Nanobody mutations against a bacterial DUF1805 domain-containing protein

The target, a DUF1805 domain-containing protein: MACDAYEIPTPNASLLAIRAGSGMLACGYLKIETAEKLGDALAIVTGVGDFEQMLEKPVAAASSAAAALGVRVGMSGREALICMK

The starting binder, a nanobody: QLQLVETGGGLVKPGGSLRLSCVVSGFPVEYWSMAWVRQAPGKELEWVSSIDQIIGRIYYEDSVKGRFTISTDNAKNTLYLQMSSLKPEDTAVYYCARSPSSRDIRAIDHWGQGTQVTVSS

Here is the predicted structure of the unmutated complex.
């Protein structure tokens, strides 16, 4: 399952996102509230500076649509992407 | 029942080539960081190469760059290591491994049985 990975450099960090077939794993720049309003499957990991760290860090928050696909807080970003494949 | 089964090891002269295969059952190789790790006689385990298809990344230990190529065949659920320009220093047992993390040997959660590679005159 190849995902689309996106990086936008910011003045002090990077905005990072990895899109799977049914949802997205993103860094703390994105808001769960927005995903809830849109019905999007979104999982958030924090403290990440590259895509490898996004796969390793635990999910800190997940939208209702992501939870319906099996995403749970505390699982790795890799596991969350597998749920949202 | 997760299984990783290595084949393709053997005796080869310096400068020669071998292709190692790892047939995987129980999980798709494309979901995990897959790695080759080796152990030379009397030495510690050494990470050799990893592939992470989720993020499209391939990593090599410095001493094998340009000589070894990691790849997969997802349809056969198989991981490969093409080894070229082999040196006596490459003599080791080579293990196929699954990891949630690229490059961190301590994170490996499943191992194959290993296949012996011997590079000798």
């Amino acid at each position: 399952m190849a995902c689309d990975a996106y990086e936008i450099p910011t003045p002090n960090a990077s905005l990072l996102a990895i899109r799977a077939g049914s949802g997205m794993l993103a860094c703390g720049y994105l808001k769960i509230e927005t995903a809830e309003k849109l019905g999007d499957a979104l999982a958030i990991v924090t403290g990440v500076g590259d895509f490898e760290q996004m796969l390793e860090k635990p999910v800190a928050a997940a939208s209702s649509a992501a939870a319906a696909l099996g995403v749970r807080v505390g699982m790795s970003g890799r596991e969350a992407l597998i749920c949202m494949k | 029942q997760l299984q990783l089964v290595e084949t393709g090891g053997g005796l080869v002269k310096p400068g020669g080539s071998l292709r190692l295969s790892c047939v995987v059952s129980g999980f798709p190789v494309e979901y995990w960081s897959m790695a080759w790790v080796r152990q030379a006689p009397g030495k510690e385990l050494e990470w050799v190469s990893s592939i992470d298809q989720i993020i499209g990344r391939i990593y090599y230990e410095d001493s094998v760059k340009g000589r070894f190529t990691i790849s997969t065949d997802n349809a056969k659920n198989t991981l490969y290591l093409q080894m070229s320009s082999l040196k006596p220093e490459d003599t080791a047992v080579y293990y196929c491994a699954r990891s949630p993390s690229s490059r961190d040997i301590r994170a490996i959660d499943h191992w194959g049985q290993g296949t012996q590679v011997t590079v000798s005159s």

The target's site comprises Phe51, Glu52, Leu55, Glu56, Arg78, Leu81 and Ile82 in helices, Ala5 and Ile18 in strands, and Met1, Ala2, Cys3 and Lys85 in loops. Numbering is sequential along each chain, not by an antibody scheme. From here on, residues belong to the binder unless assigned to the target.

Every structure and binding outcome here is computed, not measured. Each trial mutates the current lead, initially the starting binder, and only improvements carry forward.

Problem. Tyr59, in the CDR2 binding loop, packs against and hydrogen-bonds to target Glu52. Ser101 in CDR3 hydrogen-bonds to target Glu56. What's the verdict on p.Tyr59Asn with p.Ser101Asp?

Solution. Unfavourable, with far weaker predicted binding and no reliable placement on the target. Aspartate may repel target Glu56, though the two effects are not separated.

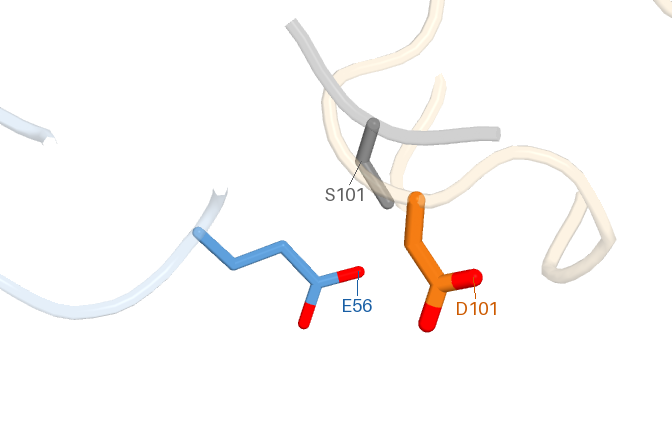
The site of p.Ser101Asp near target Glu56; close-ups show old side chains in gray, new ones in orange and target residues in blue. Throughout, dashed lines are the polar contacts of just the one model drawn; some don't hold up in repeat predictions, and the text doesn't count them.

Problem. In CDR2, Gln53 grazes target Met1 and Ala2, while Ile55 rests against target Phe51, Glu52 and Leu55. Would you expect p.Gln53Tyr with p.Ile55Leu to destabilise the complex?

Solution. Yes, it is predicted to be less stable. Tyr53 remains peripheral, the new leucine loses target Phe51, and Ile54 loses its backbone hydrogen bond to target Cys3. Altered branching at 55 may shift the loop.

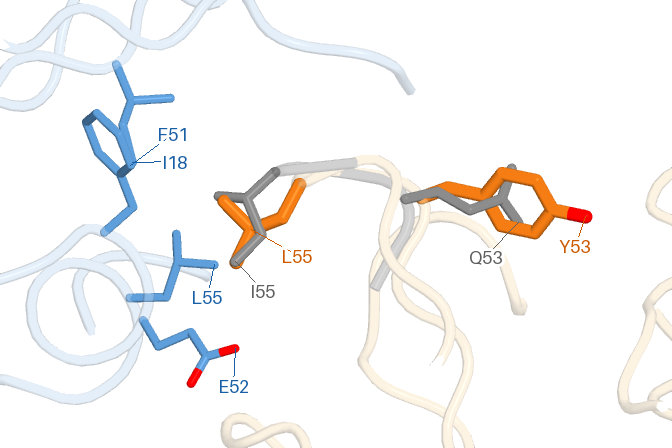
Mutations p.Ile55Leu and p.Gln53Tyr, with target Ile18, Phe51, Glu52 and Leu55.

Problem. Glu30 in CDR1 hydrogen-bonds to the backbone of target Met1, and Asp52 in CDR2 forms a salt bridge with target Arg78. Does p.Glu30Thr with p.Asp52Ile outperform the current lead?

Solution. No, it is predicted to underperform. Thr30 makes no steady contact, and Ile52 meets target Glu52, against which Ile55 and Tyr59 stop packing. Here the gains, including Ser102 hydrogen bonds to that glutamate, apparently cannot offset the losses.

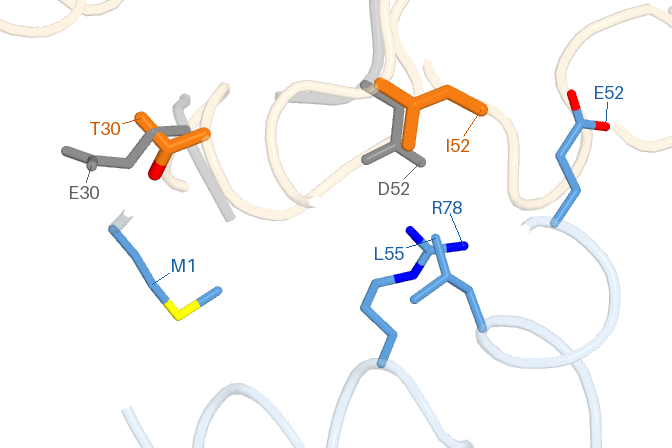
Mutations p.Asp52Ile and p.Glu30Thr, with target Met1, Glu52, Leu55 and Arg78.

Problem. Asp52 pairs with target Arg78. Would p.Asp52Val alone raise or lower binding?

Solution. Lower it, by prediction. Valine only brushes target Leu55, and Ile55 trades target Glu52 and Leu55 for Ala5. Valine probably packs too little to replace the salt bridge.

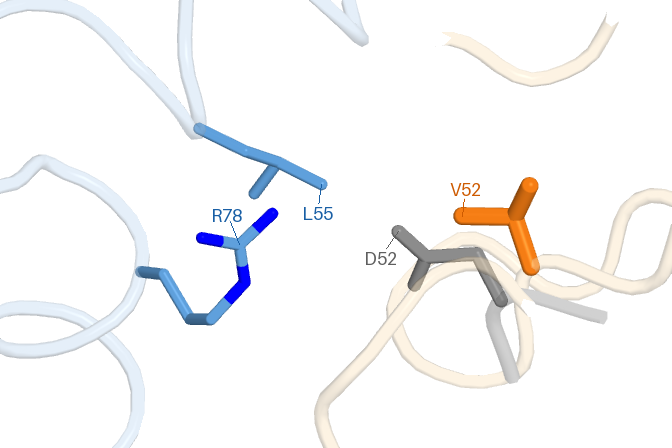
Mutation p.Asp52Val, with target Leu55 and Arg78.

Problem. Tyr31 in CDR1 lies against target Met1 and Ile82 and hydrogen-bonds to target Lys85 and, through its backbone, Arg78. Arg57 in CDR2 salt-bridges to target Glu52. Suppose p.Tyr31Ala and p.Arg57Gly are introduced: what happens?

Solution. Predicted binding weakens greatly, and no dependable complex emerges. Losing the ring, losing the charge and loosening CDR2 with glycine could all contribute.

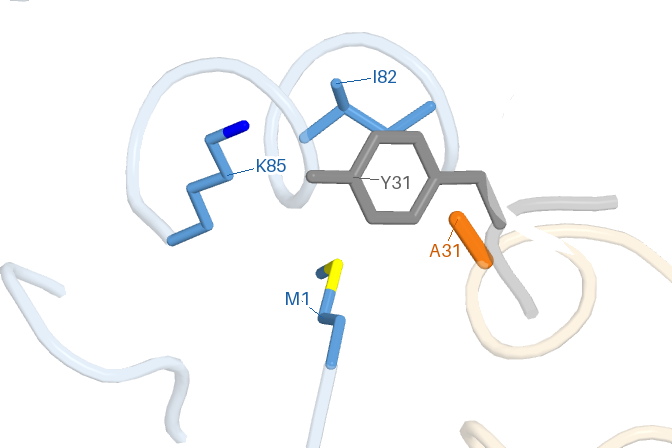
Mutation p.Tyr31Ala, with target Met1, Ile82 and Lys85.

Problem. In CDR1, Trp32 packs against target Arg78, which Ser33 scarcely reaches. Does a variant with p.Trp32Tyr and p.Ser33Ile bind better or worse?

Solution. Better, the prediction says, and it becomes the current lead. Tyr32 meets target Ile82 while Ile33 takes over target Arg78. The pair's broader packing seems to outweigh the hydrogen bonds lost by Pro100 and Ser101.

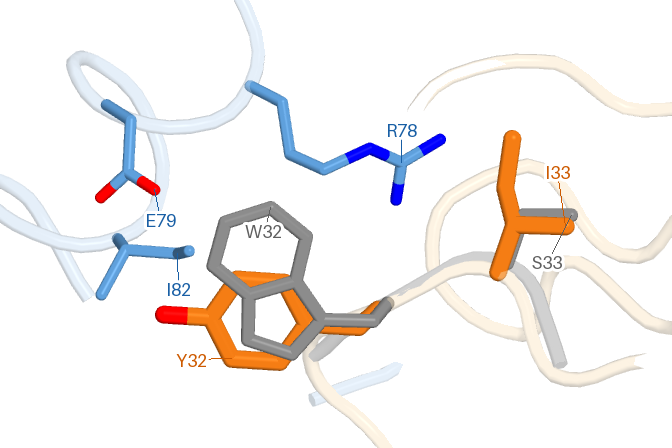
Mutations p.Trp32Tyr and p.Ser33Ile, with target Arg78, Glu79 and Ile82.

Problem. Ile55 now contacts target Phe51 and Leu55, and Ser102 in CDR3 grazes target Glu52. What's the verdict on p.Ile55Tyr with p.Ser102Lys?

Solution. Unfavourable: computed binding is far weaker, with no trustworthy pose. Tyrosine may be too bulky for this hydrophobic patch, although lysine could share the blame.

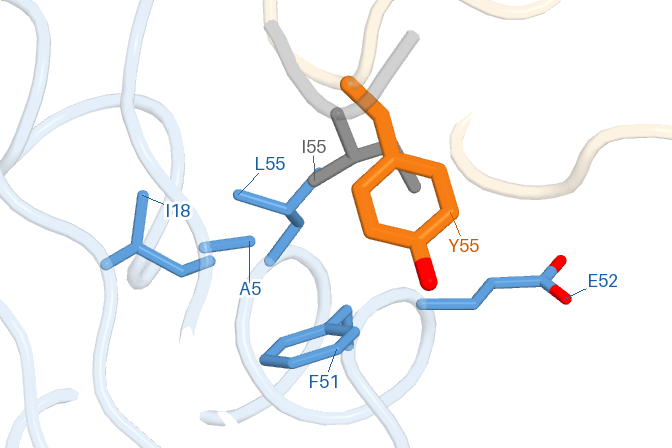
Mutation p.Ile55Tyr, with target Ala5, Ile18, Phe51, Glu52 and Leu55.

Problem. Tyr59 still packs against and hydrogen-bonds to target Glu52, while Pro100 in CDR3 skims target Glu56. Would you expect p.Tyr59Asn with p.Pro100His to destabilise the complex?

Solution. No, predicted stability stays about the same. Both new residues make only glancing contact, but Arg57 gains a salt bridge to target Glu52, perhaps compensating.

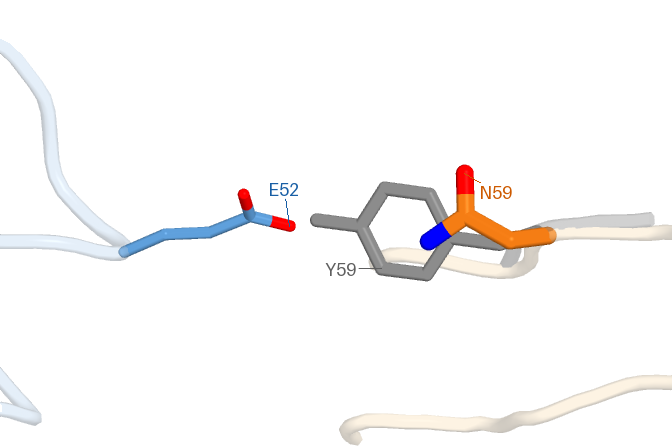
Mutation p.Tyr59Asn, with target Glu52.

Problem. Tyr32 rests on target Ile82, and Arg57 now only brushes target Phe51. Does p.Tyr32Met with p.Arg57Gly outperform the current lead?

Solution. No, it is predicted to underperform badly, and its placement is uncertain. The missing aromatic ring, a more flexible CDR2, or both may be responsible.

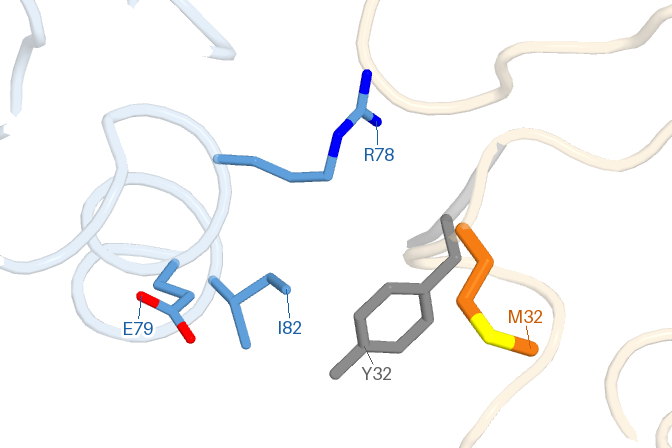
Mutation p.Tyr32Met, with target Arg78, Glu79 and Ile82.

Problem. Tyr31 packs against target Met1, Ile82 and Lys85, and its backbone hydrogen-bonds to target Arg78. Would p.Tyr31Leu raise or lower binding?

Solution. Lower it sharply, by prediction. Leucine keeps these partners except target Met1. Glu30 and Ile54 also lose interactions with that methionine, and the backbone bond to target Cys3 disappears. The tyrosine probably helps position the target's N-terminus for its neighbours.

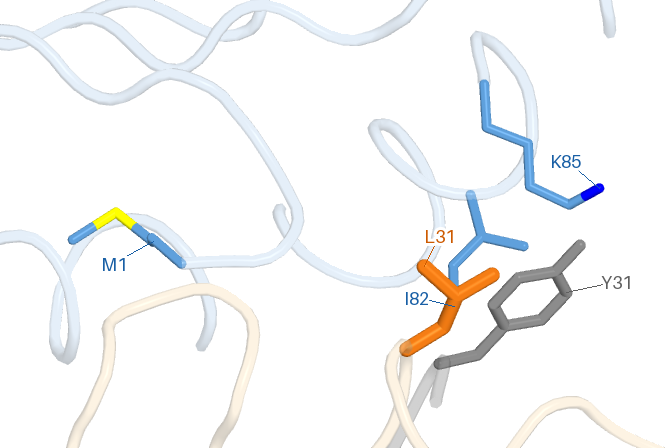
Mutation p.Tyr31Leu, with target Met1, Ile82 and Lys85.

Problem. Arg57 lightly touches target Phe51. Suppose p.Arg57Ile is introduced: what happens?

Solution. Little change is predicted. Ile57 packs against target Glu52, which gains a salt bridge from Arg103 but loses its hydrogen bond from Tyr59. These exchanges may cancel.

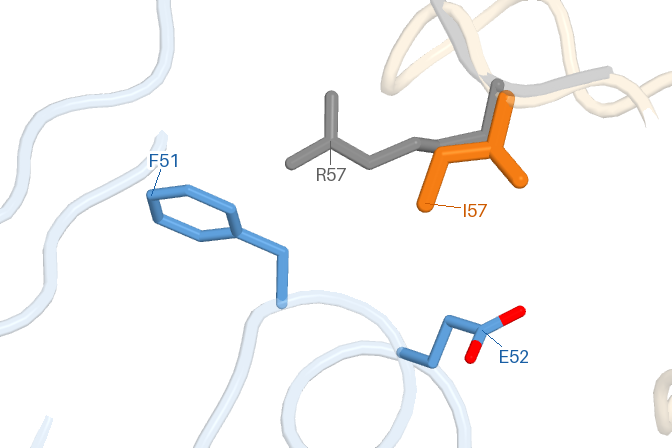
Mutation p.Arg57Ile, with target Phe51 and Glu52.

Problem. Asp52 retains its salt bridge to target Arg78. Does the p.Asp52Gln variant bind better or worse?

Solution. Worse; predicted binding drops. Glutamine merely grazes target Leu55, while Tyr32 shifts to target Arg78 and Ile33 to target Glu52. It apparently gives up the charge pair without supplying packing of its own.

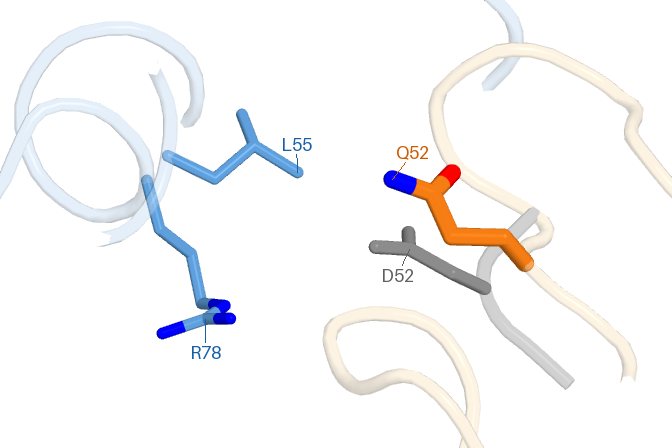
Mutation p.Asp52Gln, with target Leu55 and Arg78.

Problem. Asp52 pairs with target Arg78, and Ser102 just reaches target Glu52. What's the verdict on p.Asp52Tyr with p.Ser102Met?

Solution. Unfavourable, with much weaker modelled binding and no reliable arrangement. A ring at 52 may crowd the interface, though methionine's share is unknown.

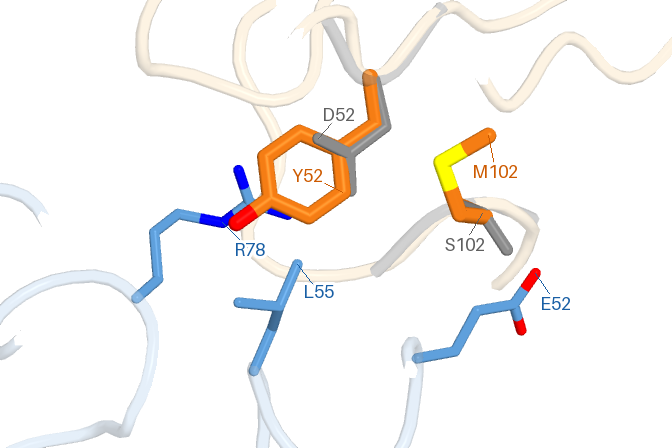
Mutations p.Asp52Tyr and p.Ser102Met laid onto the current lead's pose, with target Glu52, Leu55 and Arg78.

Problem. Ile55 sits against target Phe51 and Leu55. Would you expect p.Ile55Val to destabilise the complex?

Solution. Yes, severely, according to the prediction. Valine loses target Phe51, and Ile54 loses both its packing and its backbone bond with target Cys3. Isoleucine's one extra carbon seems to help seat the loop.

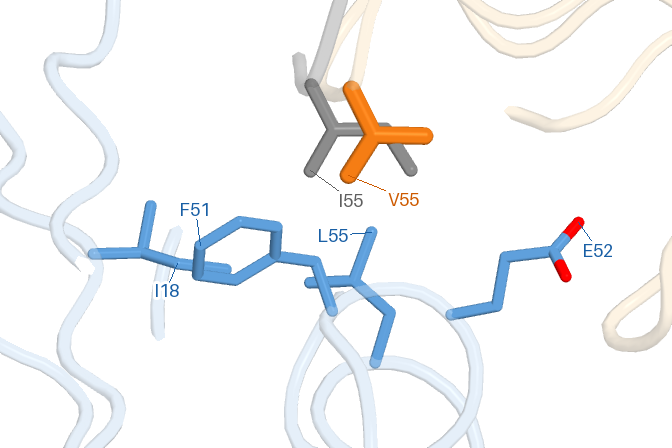
Mutation p.Ile55Val, with target Ile18, Phe51, Glu52 and Leu55.

Problem. Ile54 in CDR2 contacts target Met1, Cys3 and Leu55, bonding backbone to backbone with that cysteine. Does p.Ile54Leu outperform the current lead?

Solution. No, it is expected to underperform. Leucine keeps the backbone bond and target Met1, but exchanges packing against target Cys3 and Leu55 for Arg78. Its branching may fit less snugly.

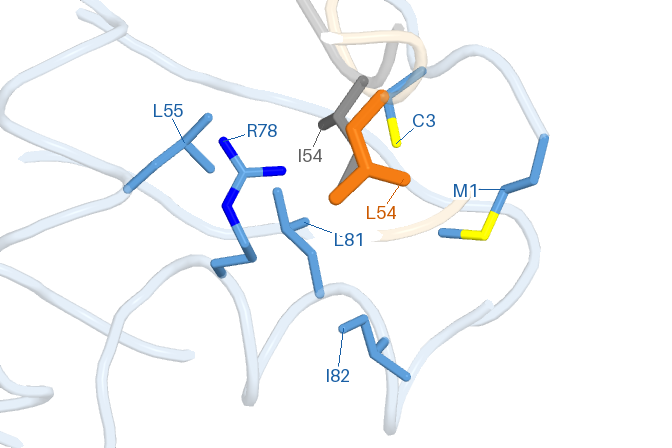
Mutation p.Ile54Leu, with target Met1, Cys3, Leu55 and Arg78.

Problem. Glu30 touches and hydrogen-bonds to target Met1, while Tyr31 engages target Met1, Arg78, Ile82 and Lys85. Would p.Glu30Phe with p.Tyr31Arg raise or lower binding?

Solution. Lower it greatly, by prediction, leaving no credible pose. Phenylalanine cannot make glutamate's hydrogen bond, and arginine may be repelled by target Arg78 and Lys85.

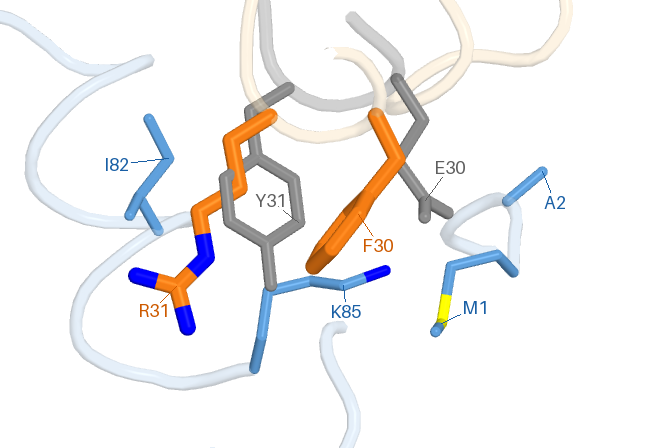
Mutations p.Tyr31Arg and p.Glu30Phe, with target Met1, Ala2, Ile82 and Lys85.

Problem. Asp52 is salt-bridged to target Arg78. Suppose p.Asp52Ile is introduced alone: what happens?

Solution. Predicted binding improves, making this the current lead. Neighbours rearrange as they do with glutamine, including Ile55 reaching target Ala5, but Ile52 itself packs against target Glu52, plausibly the deciding difference. Its earlier poor showing comes with Thr30 and without Tyr32 and Ile33, so either circumstance could explain the reversal.

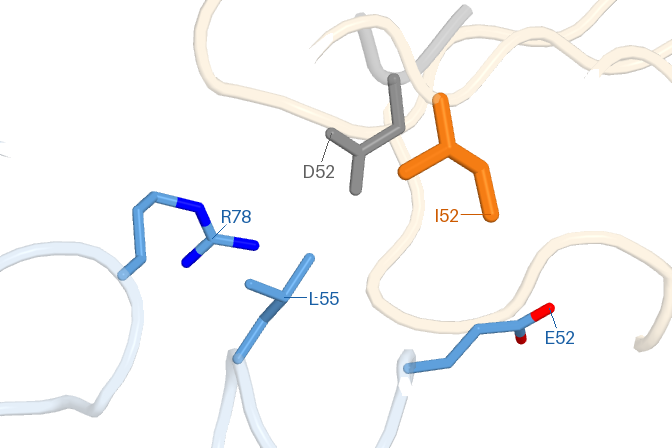
Mutation p.Asp52Ile, with target Glu52, Leu55 and Arg78.

Problem. Tyr32 now lies against target Arg78, and Arg57 against target Phe51. Does a variant with p.Tyr32Glu and p.Arg57Leu bind better or worse?

Solution. Far worse in the prediction, with no convincing complex. A possible charge pair with target Arg78 may be a poor substitute for aromatic packing, but leucine could also contribute.

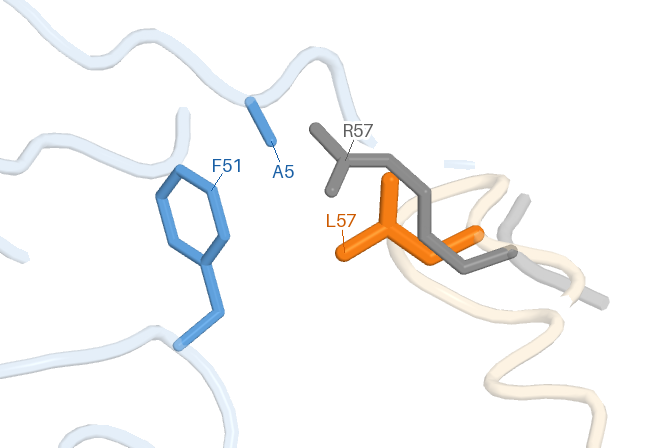
Mutation p.Arg57Leu, with target Ala5 and Phe51.

Problem. Ile54 contacts target Met1, Cys3 and Leu55, and Pro100 rests on target Glu56. What's the verdict on p.Ile54Met with p.Pro100Val?

Solution. Favourable: predicted binding improves, and both mutations are kept. Met54 packs against target Met1 and Leu81 and preserves the backbone bond. Val100 retains target Glu56, while Ser101 gains a hydrogen bond to target Glu52. Methionine's unbranched reach, a CDR3 freed from proline, or both may help.

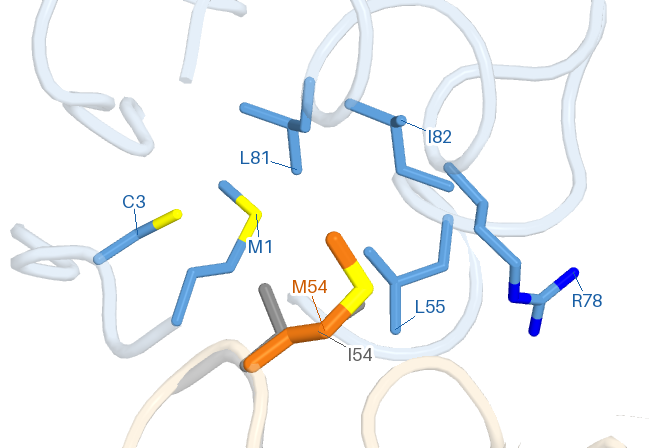
Mutation p.Ile54Met, with target Met1, Cys3, Leu55 and Leu81.

The best design overall: QLQLVETGGGLVKPGGSLRLSCVVSGFPVEYYIMAWVRQAPGKELEWVSSIIQMIGRIYYEDSVKGRFTISTDNAKNTLYLQMSSLKPEDTAVYYCARSVSSRDIRAIDHWGQGTQVTVSS

It carries p.Trp32Tyr, p.Ser33Ile, p.Asp52Ile, p.Ile54Met and p.Pro100Val. Its interface is confidently modelled, and its predicted binding is far better than that of the starting binder.

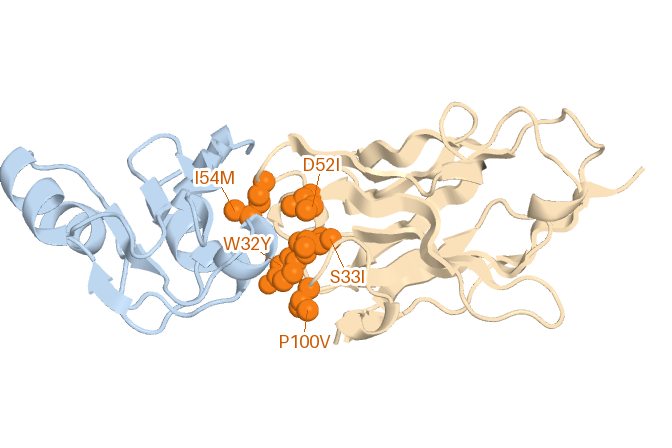
The final complex, with the target pale blue, the binder pale orange and side chains that differ from the start as orange spheres.

What does this target want? The predictions favour tyrosine at binder position 31, against target Met1 and Ile82, and isoleucine at 55, against target Ala5, Ile18 and Phe51. At 54 they favour methionine or isoleucine over leucine, with the backbone bonded to target Cys3.

Charged target residues also offer packing surface along their carbon chains. In the best design, Tyr32 covers target Arg78, Val100 meets target Glu56, and Ile33 and Ile52 lie against target Glu52, which Ser101 and Ser102 hydrogen-bond. Positions 57 and 59 appear to tolerate some change.

The predictions argue against leucine at 31, valine at 55, and replacing the salt bridge at 52 with a residue that hardly packs. Less certainly, because these appear only in paired mutations, they disfavour tyrosine at 52 or 55, non-aromatic residues at 32, glycine at 57 and aspartate at 101.